Mutating a nanobody against an archaeal Alba protein

The target is the DNA/RNA-binding protein Alba from Candidatus Bathyarchaeota archaeon: MGSQLDTIKVGKKEVWAYVTACITSFNSGCKELTIRARGDAISKAVDVVNSLERSFLKKIDIKDIKISSDELEDGDKKIWKSAIEIRIAIS

The starting nanobody, numbered sequentially along its chain: QVQLVESGGGLVQPGGSLRLSCAASGFTSGVYLMAWFRQAPGKEREGVSWLAISDGTKTYVDSVKDRFTISRHNANNTVYLQMNMLKPEDTAIYYCAAIEFSYRGGSLSETFYWGQGTQVTVSS

Co-folded model of the target and the binder:
């Protein structure tokens, strides 16, 4: 269960924090990133991807977009949240 | 409105150092990312270094890692780029940039501010 170097999970931080994380990952040599978000963070994930090209000033290719329903445990019960996964690359 | 004024450019020998400054004025509360970009003759403008204002996170393009350092003075809204071990390939016009993010009606609004640039020339 280690961290995924190519995955950025969008949560409660501001858009620019995730944009900066993407730029950092690309600057560290990553060629592709996966942006994941659930529920209310989905809109923010799209904003991160869309603003990245301008902030990094590099062409960003969207390779894939998947939507899903993630099963999570909340104590002794299960809940489901809508989720998005956006795979992006620099060229 | 936000205004960015760069200074500190000049002619330097390979291996030398320069410190660029970006004096920023007119900020209210929306500027969250400061950056340095550069444009070499015949090339497209490219990012060099980024500083997230909110938490101080810094990143650099690979070609300048360990040679360039971005920093900010808390008191005067001045952003710096310390450039060490300069190479002829670093010759470019260097631009300070600021990115303001805001939301209106659920839509992200971005304003990108550029300085006028300062010339850095690395030549023997």
């Amino acid at each position: 269960m280690g961290s995924q170097l190519d995955t950025i999970k969008v949560g409660k931080k501001e858009v620019w924090a995730y944009v900066t994380a993407c730029i950092t990952s690309f600057n560290s040599g990553c060629k592709e990133l996966t942006i994941r978000a659930r529920g209310d963070a989905i809109s923010k994930a799209v904003d991160v991807v869309n603003s990245l090209e301008r902030s990094f000033l590099k062409k960003i290719d969207i390779k894939d977009i998947k939507i899903s329903s993630d099963e999570l445990e909340d104590g002794d019960k299960k809940i489901w949240k809508s989720a998005i996964e956006i795979r992006i690359a620099i060229s | 409105q936000v205004q960015l004024v760069e200074s500190g450019g000049g002619l330097v020998q390979p291996g030398g150092s320069l410190r660029l400054s970006c004096a920023a004025s007119g900020f209210t509360s929306g500027v969250y990312l400061m950056a340095w970009f550069r444009q070499a003759p015949g090339k497209e403008r490219e990012g060099v270094s980024w500083l997230a204002i909110s938490d101080g996170t810094k990143t650099y393009v690979d070609s300048v890692k360990d040679r360039f350092t971005i920093s900010r003075h808390n008191a005067n809204n001045t952003v710096y780029l310390q450039m060490n071990m300069l190479k002829p390939e670093d010759t470019a016009i260097y631009y300070c940039a600021a990115i303001e993010f805001s939301y209106r009606g659920g839509s992200l609004s971005e304003t990108f501010y550029w300085g006028q640039g300062t010339q850095v020339t690395v030549s023997s």

All structures and binding outcomes here are computed predictions, not experimental measurements.

The first variant, Y32N/I99E/Y103R, ranked far lower than the starting design, which served as the reference. Originally, Y32 in CDR1 lay against target W16, while in CDR3, I99 rested on target S55 and Y103 grazed target V15 and D47. The variant could not be placed reliably, so its new contacts and the mutation responsible are unknown.

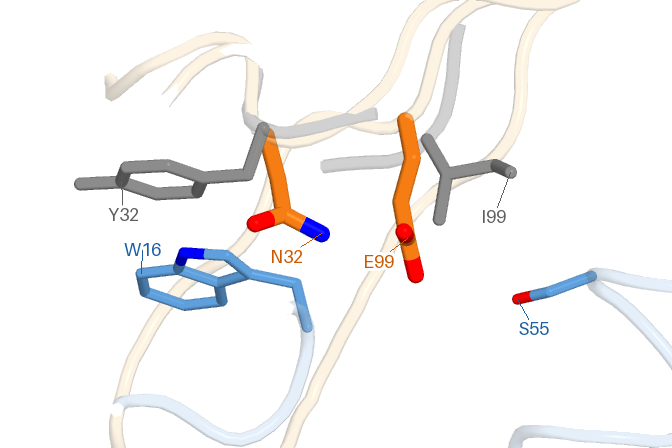
I99E and Y32N near target W16 and S55, with the variant laid onto the earlier pose, old side chains in gray, new ones in orange and target residues in blue. Only one of the repeated predictions is pictured each time, with dashes for its possible hydrogen bonds; the text goes by what most predictions agree on, which may be fewer bonds.

With I99L/E110S/F112L, all in CDR3, predicted affinity fell. Leucine 99 kept the contact with target S55, and position 112 stayed marginal. E110 had hydrogen-bonded to target S51 and formed a salt bridge with target R54, but the short, neutral serine only brushed them. That loss plausibly outweighed a new contact between framework W114 and target L57.

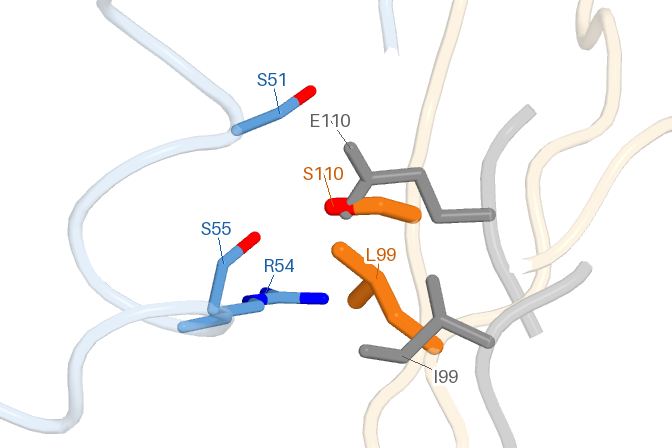
E110S and I99L with target S51, R54 and S55.

T59S/F112E made the modelled interaction much weaker. T59 in CDR2 had packed against target I23 and T24 and hydrogen-bonded to target N27, whereas F112 only skimmed target R54 and S55. Serine lacks threonine's methyl group, and glutamate swaps a ring for a charge. Either could matter, but there was no dependable pose to check.

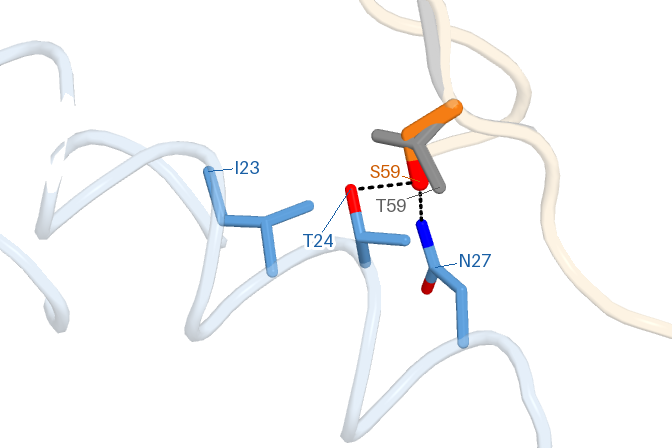
T59S beside target I23, T24 and N27.

L33I/K58T/E110S was predicted to diminish binding. In CDR1, I33 made only light contacts, and the packing on target W16 passed from Y32 to V31. Position 58 in CDR2 stayed off the target. S110 hydrogen-bonded to target R54 but could not replace the salt bridge, again suggesting that a negative charge helps here.

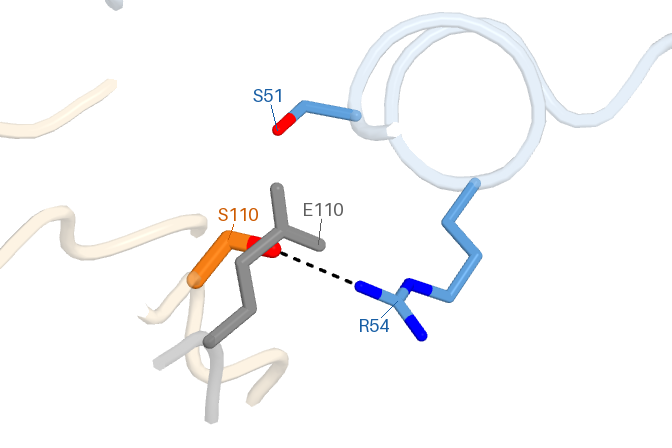
E110S next to target S51 and R54.

Predicted affinity rose with V31T/E110D/F112L, which became the reference. The shorter aspartate gave up the hydrogen bond to target S51 but kept the salt bridge to target R54 and packed against both. T31 made no steady contact, L112 was peripheral, and W114 reached target L57. F112L and that W114 contact had also appeared alongside E110S, so retaining the acid may have made the difference.

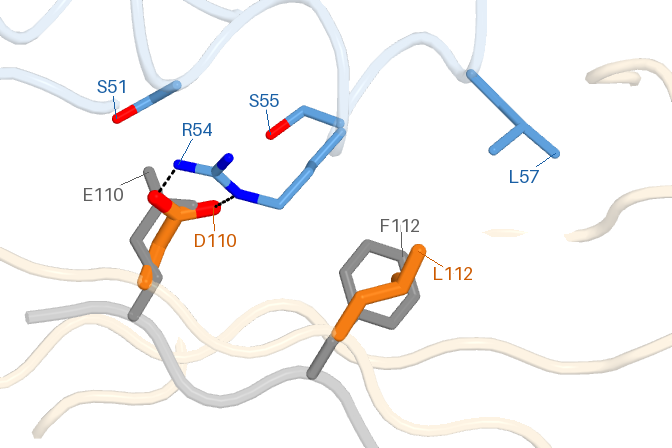
E110D and F112L with target S51, R54, S55 and L57.

Y32D/I99T/F101L was far less likely to bind, by the model. D32 lost most of the tyrosine's contact with target W16, and T99 shifted from target S55 to W16. In CDR3, L101 still met target V15 and W16. The binder's T31 and L33 gained contacts with that tryptophan as its S54 and D55 lost theirs. Removing two aromatic rings may have unsettled the fit around it.

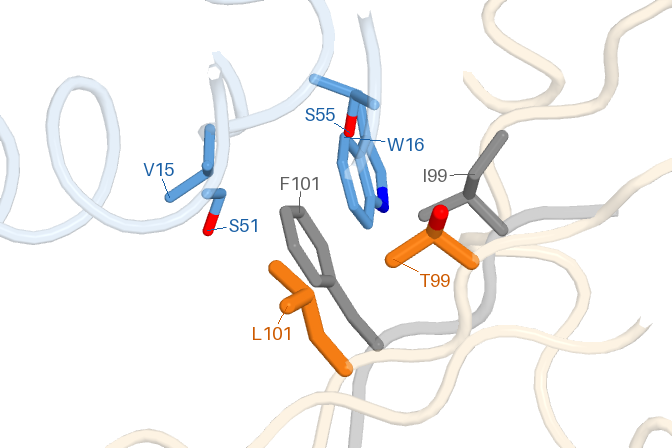
F101L and I99T among target V15, W16, S51 and S55.

The CDR2 variant S54D/D55T/T59I ranked lower. The binder's D54 added a hydrogen bond to target W16, but its T55 left that residue, and its A52 and T57 lost packing too. I59 lay against target T20 and I23 but, having no hydroxyl, dropped the hydrogen bond to target N27. The losses apparently outweighed the gains.

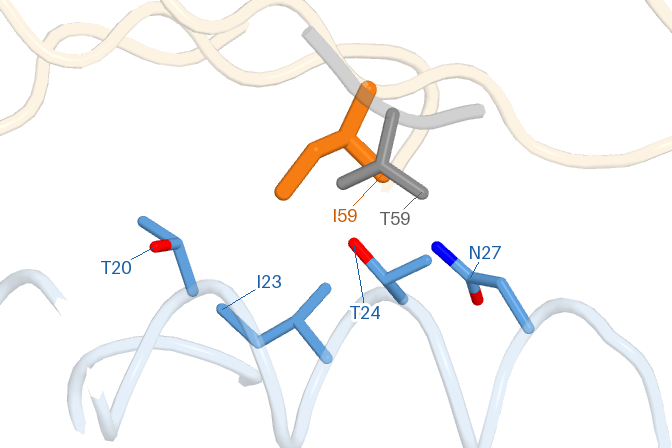
T59I with target T20, I23, T24 and N27.

The modelled interaction also got weaker with Y32L/D110E. Unlike tyrosine, L32 made no steady contact with target W16. E110 retained the salt bridge to target R54 but no longer packed against it. The missing ring, the longer acid or both could account for the drop.

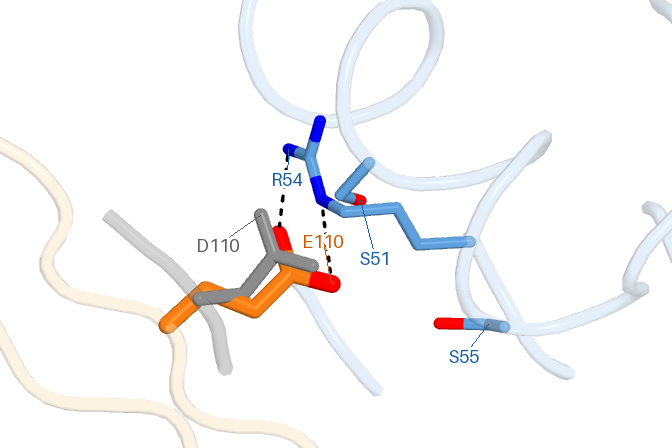
D110E near target S51, R54 and S55.

For S54N/F101I, predicted affinity fell steeply. The binder's N54 traded packing on target W16 for a hydrogen bond to target E14. I101 still touched W16 but lost target V15. A flat phenyl ring probably covers these two hydrophobic residues better than a branched side chain does.

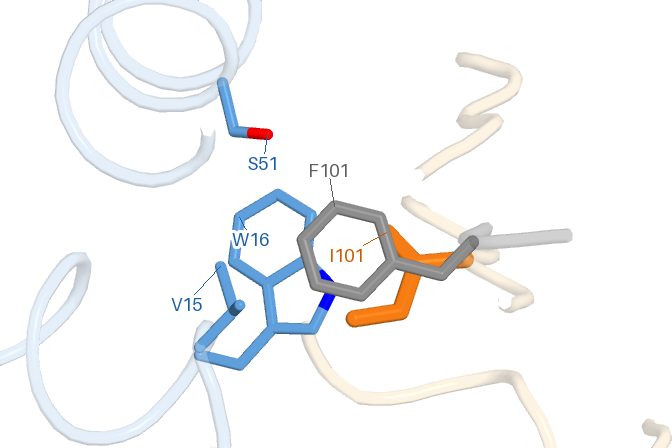
F101I with target V15, W16 and S51.

Y32I/L33F/F101K ranked far below the reference and gave no trustworthy pose. It removed both rings that had rested on target W16 and enlarged residue 33, which had lightly touched target V19, T20 and S55. A charged lysine seems poorly suited to the hydrophobic patch that F101 had covered.

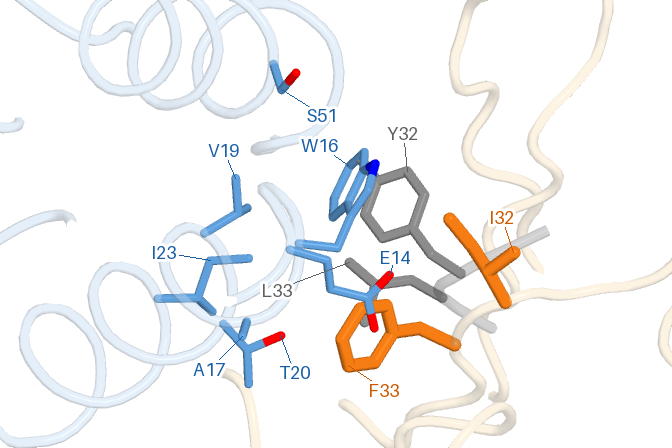
L33F and Y32I near target E14, W16, A17, V19, T20, I23 and S51.

K58T/I99Y/D110S was predicted to diminish binding sharply. T58 stayed clear of the target. Y99 reached further than isoleucine, packing on target S51, R54 and S55 and hydrogen-bonding to the first two. S110, however, offered target R54 only a hydrogen bond. The extra contacts seemingly could not make up for the lost salt bridge, and the bulky tyrosine may have carried its own cost.

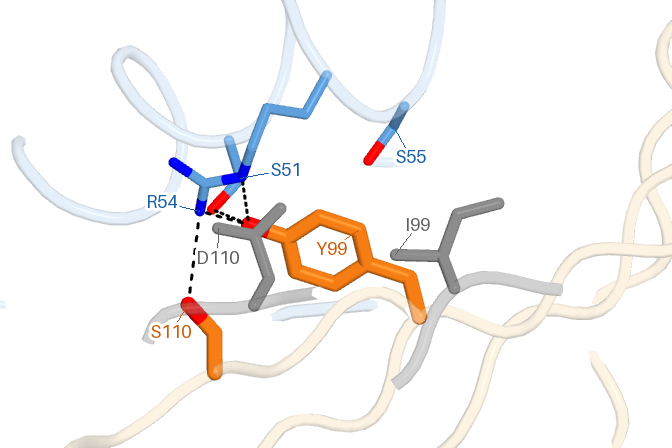
I99Y and D110S with target S51, R54 and S55.

With Y32N/D55R/T59R, the modelled interaction became far weaker. The binder's Y32 and D55 had both packed on target W16, and T59 had fitted against target I23, T24 and N27. A long, charged arginine might not fit in threonine's place, though without a reliable pose that is only an inference.

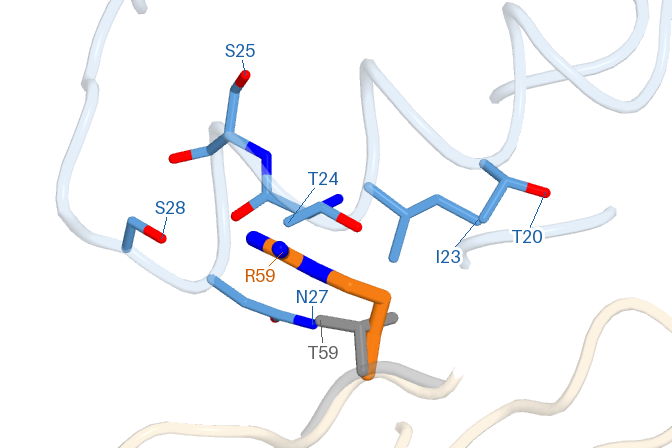
T59R, laid onto the earlier pose, near target T20, I23, T24, S25, N27 and S28.

L33I/S54G ranked higher and was carried forward as the reference. Where leucine had made only glancing contacts, I33 packed against target W16 and V19. The binder's G54 largely withdrew from W16, and A52 regained target T20. L33I had not packed this well in its earlier combination, so the small, flexible glycine may have helped the loops settle.

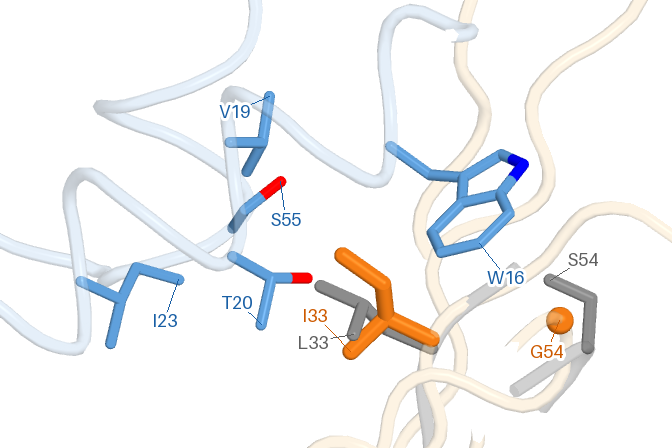
L33I and S54G with target W16, V19, T20, I23 and S55.

Predicted affinity dropped a long way with W50M/G54Y, and the model could not settle on a pose. W50 in CDR2 had packed on target I23 and F56 and hydrogen-bonded to the backbone of target S55. Methionine has neither the broad ring nor its NH donor. Tyrosine also added bulk where glycine had just touched target W16.

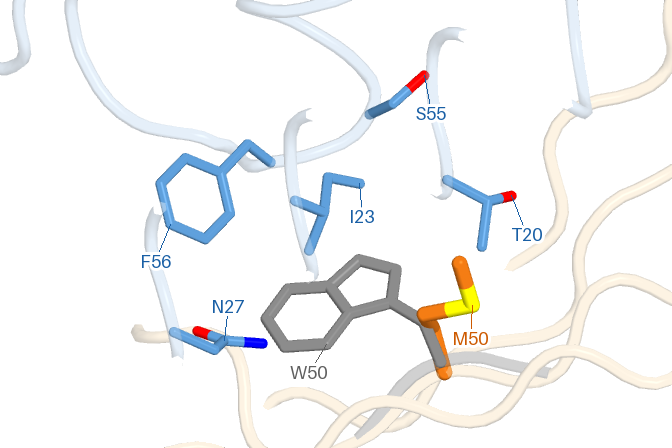
W50M, laid onto the earlier pose, near target T20, I23, N27, S55 and F56.

By the model, T31K/I33H/L112W was much less likely to bind. In the reference, T31 lay on target W16, I33 on target W16 and V19, and L112 at the edge of target R54. All three replacements were larger, and histidine was more polar than isoleucine. Crowding is possible, but the placement was too uncertain to tell.

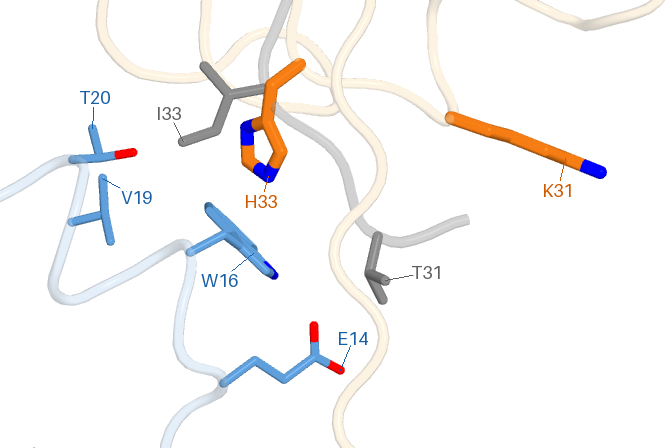
I33H and T31K near target E14, W16, V19 and T20.

T31S/K58T/I99E was predicted to boost binding and became the reference. S31 exchanged packing on target W16 for a hydrogen bond to target E14, while T58 made no steady contact. E99 kept the packing on target S55 and added a hydrogen bond to its hydroxyl-bearing neighbor in the interface, that same serine. D110 shifted its packing from target S51 to R54. The new polar contacts plausibly helped, and I99E, also present in the first variant, was evidently tolerated in this background.

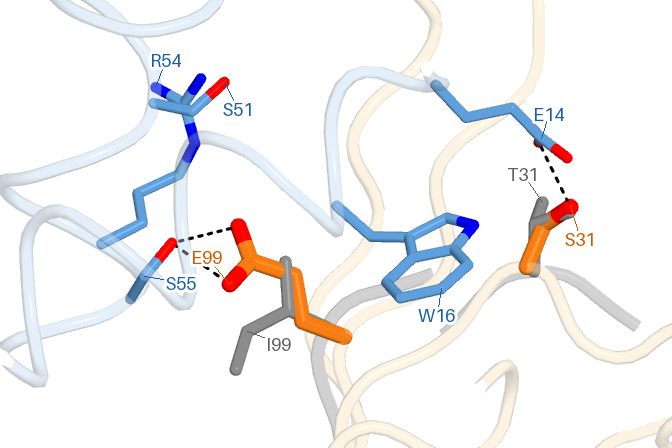
I99E and T31S with target E14, W16, S51, R54 and S55.

That variant was the best overall and ranked far higher than the start, with a confidently predicted interface. It carried V31S/L33I/S54G/K58T/I99E/E110D/F112L.

Its sequence: QVQLVESGGGLVQPGGSLRLSCAASGFTSGSYIMAWFRQAPGKEREGVSWLAIGDGTTTYVDSVKDRFTISRHNANNTVYLQMNMLKPEDTAIYYCAAEEFSYRGGSLSDTLYWGQGTQVTVSS

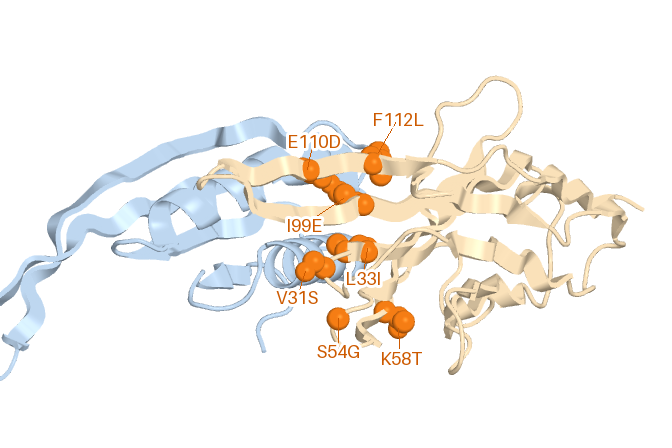
The whole final complex, with the target in pale blue, the binder in pale orange and side chains that differ from the start as orange spheres.

No mutation was tested alone, so the preferences are inferred from combinations. The predictions favored hydrophobic cover for target V15, W16 and V19, supplied by an aromatic residue at binder position 101 and isoleucine at 33, with a small glycine at 54. They also favored W50 against target I23 and F56, and T59, which combined compact packing with a hydrogen bond to target N27. Framework F37, R45 and W114 enclosed target L57.

On the polar side, the predictions favored an acid at binder position 110 to pair with target R54, with aspartate in the best designs. Hydrogen-bonding side chains suited positions 99 and 31, as glutamate facing target S55 and serine facing target E14.

They disfavored combinations that neutralized binder position 110, replaced W50, T59 or F101, or put lysine or arginine against the patch around target W16. Every variant that replaced Y32 also ranked lower, although that tyrosine was not among the final contacts.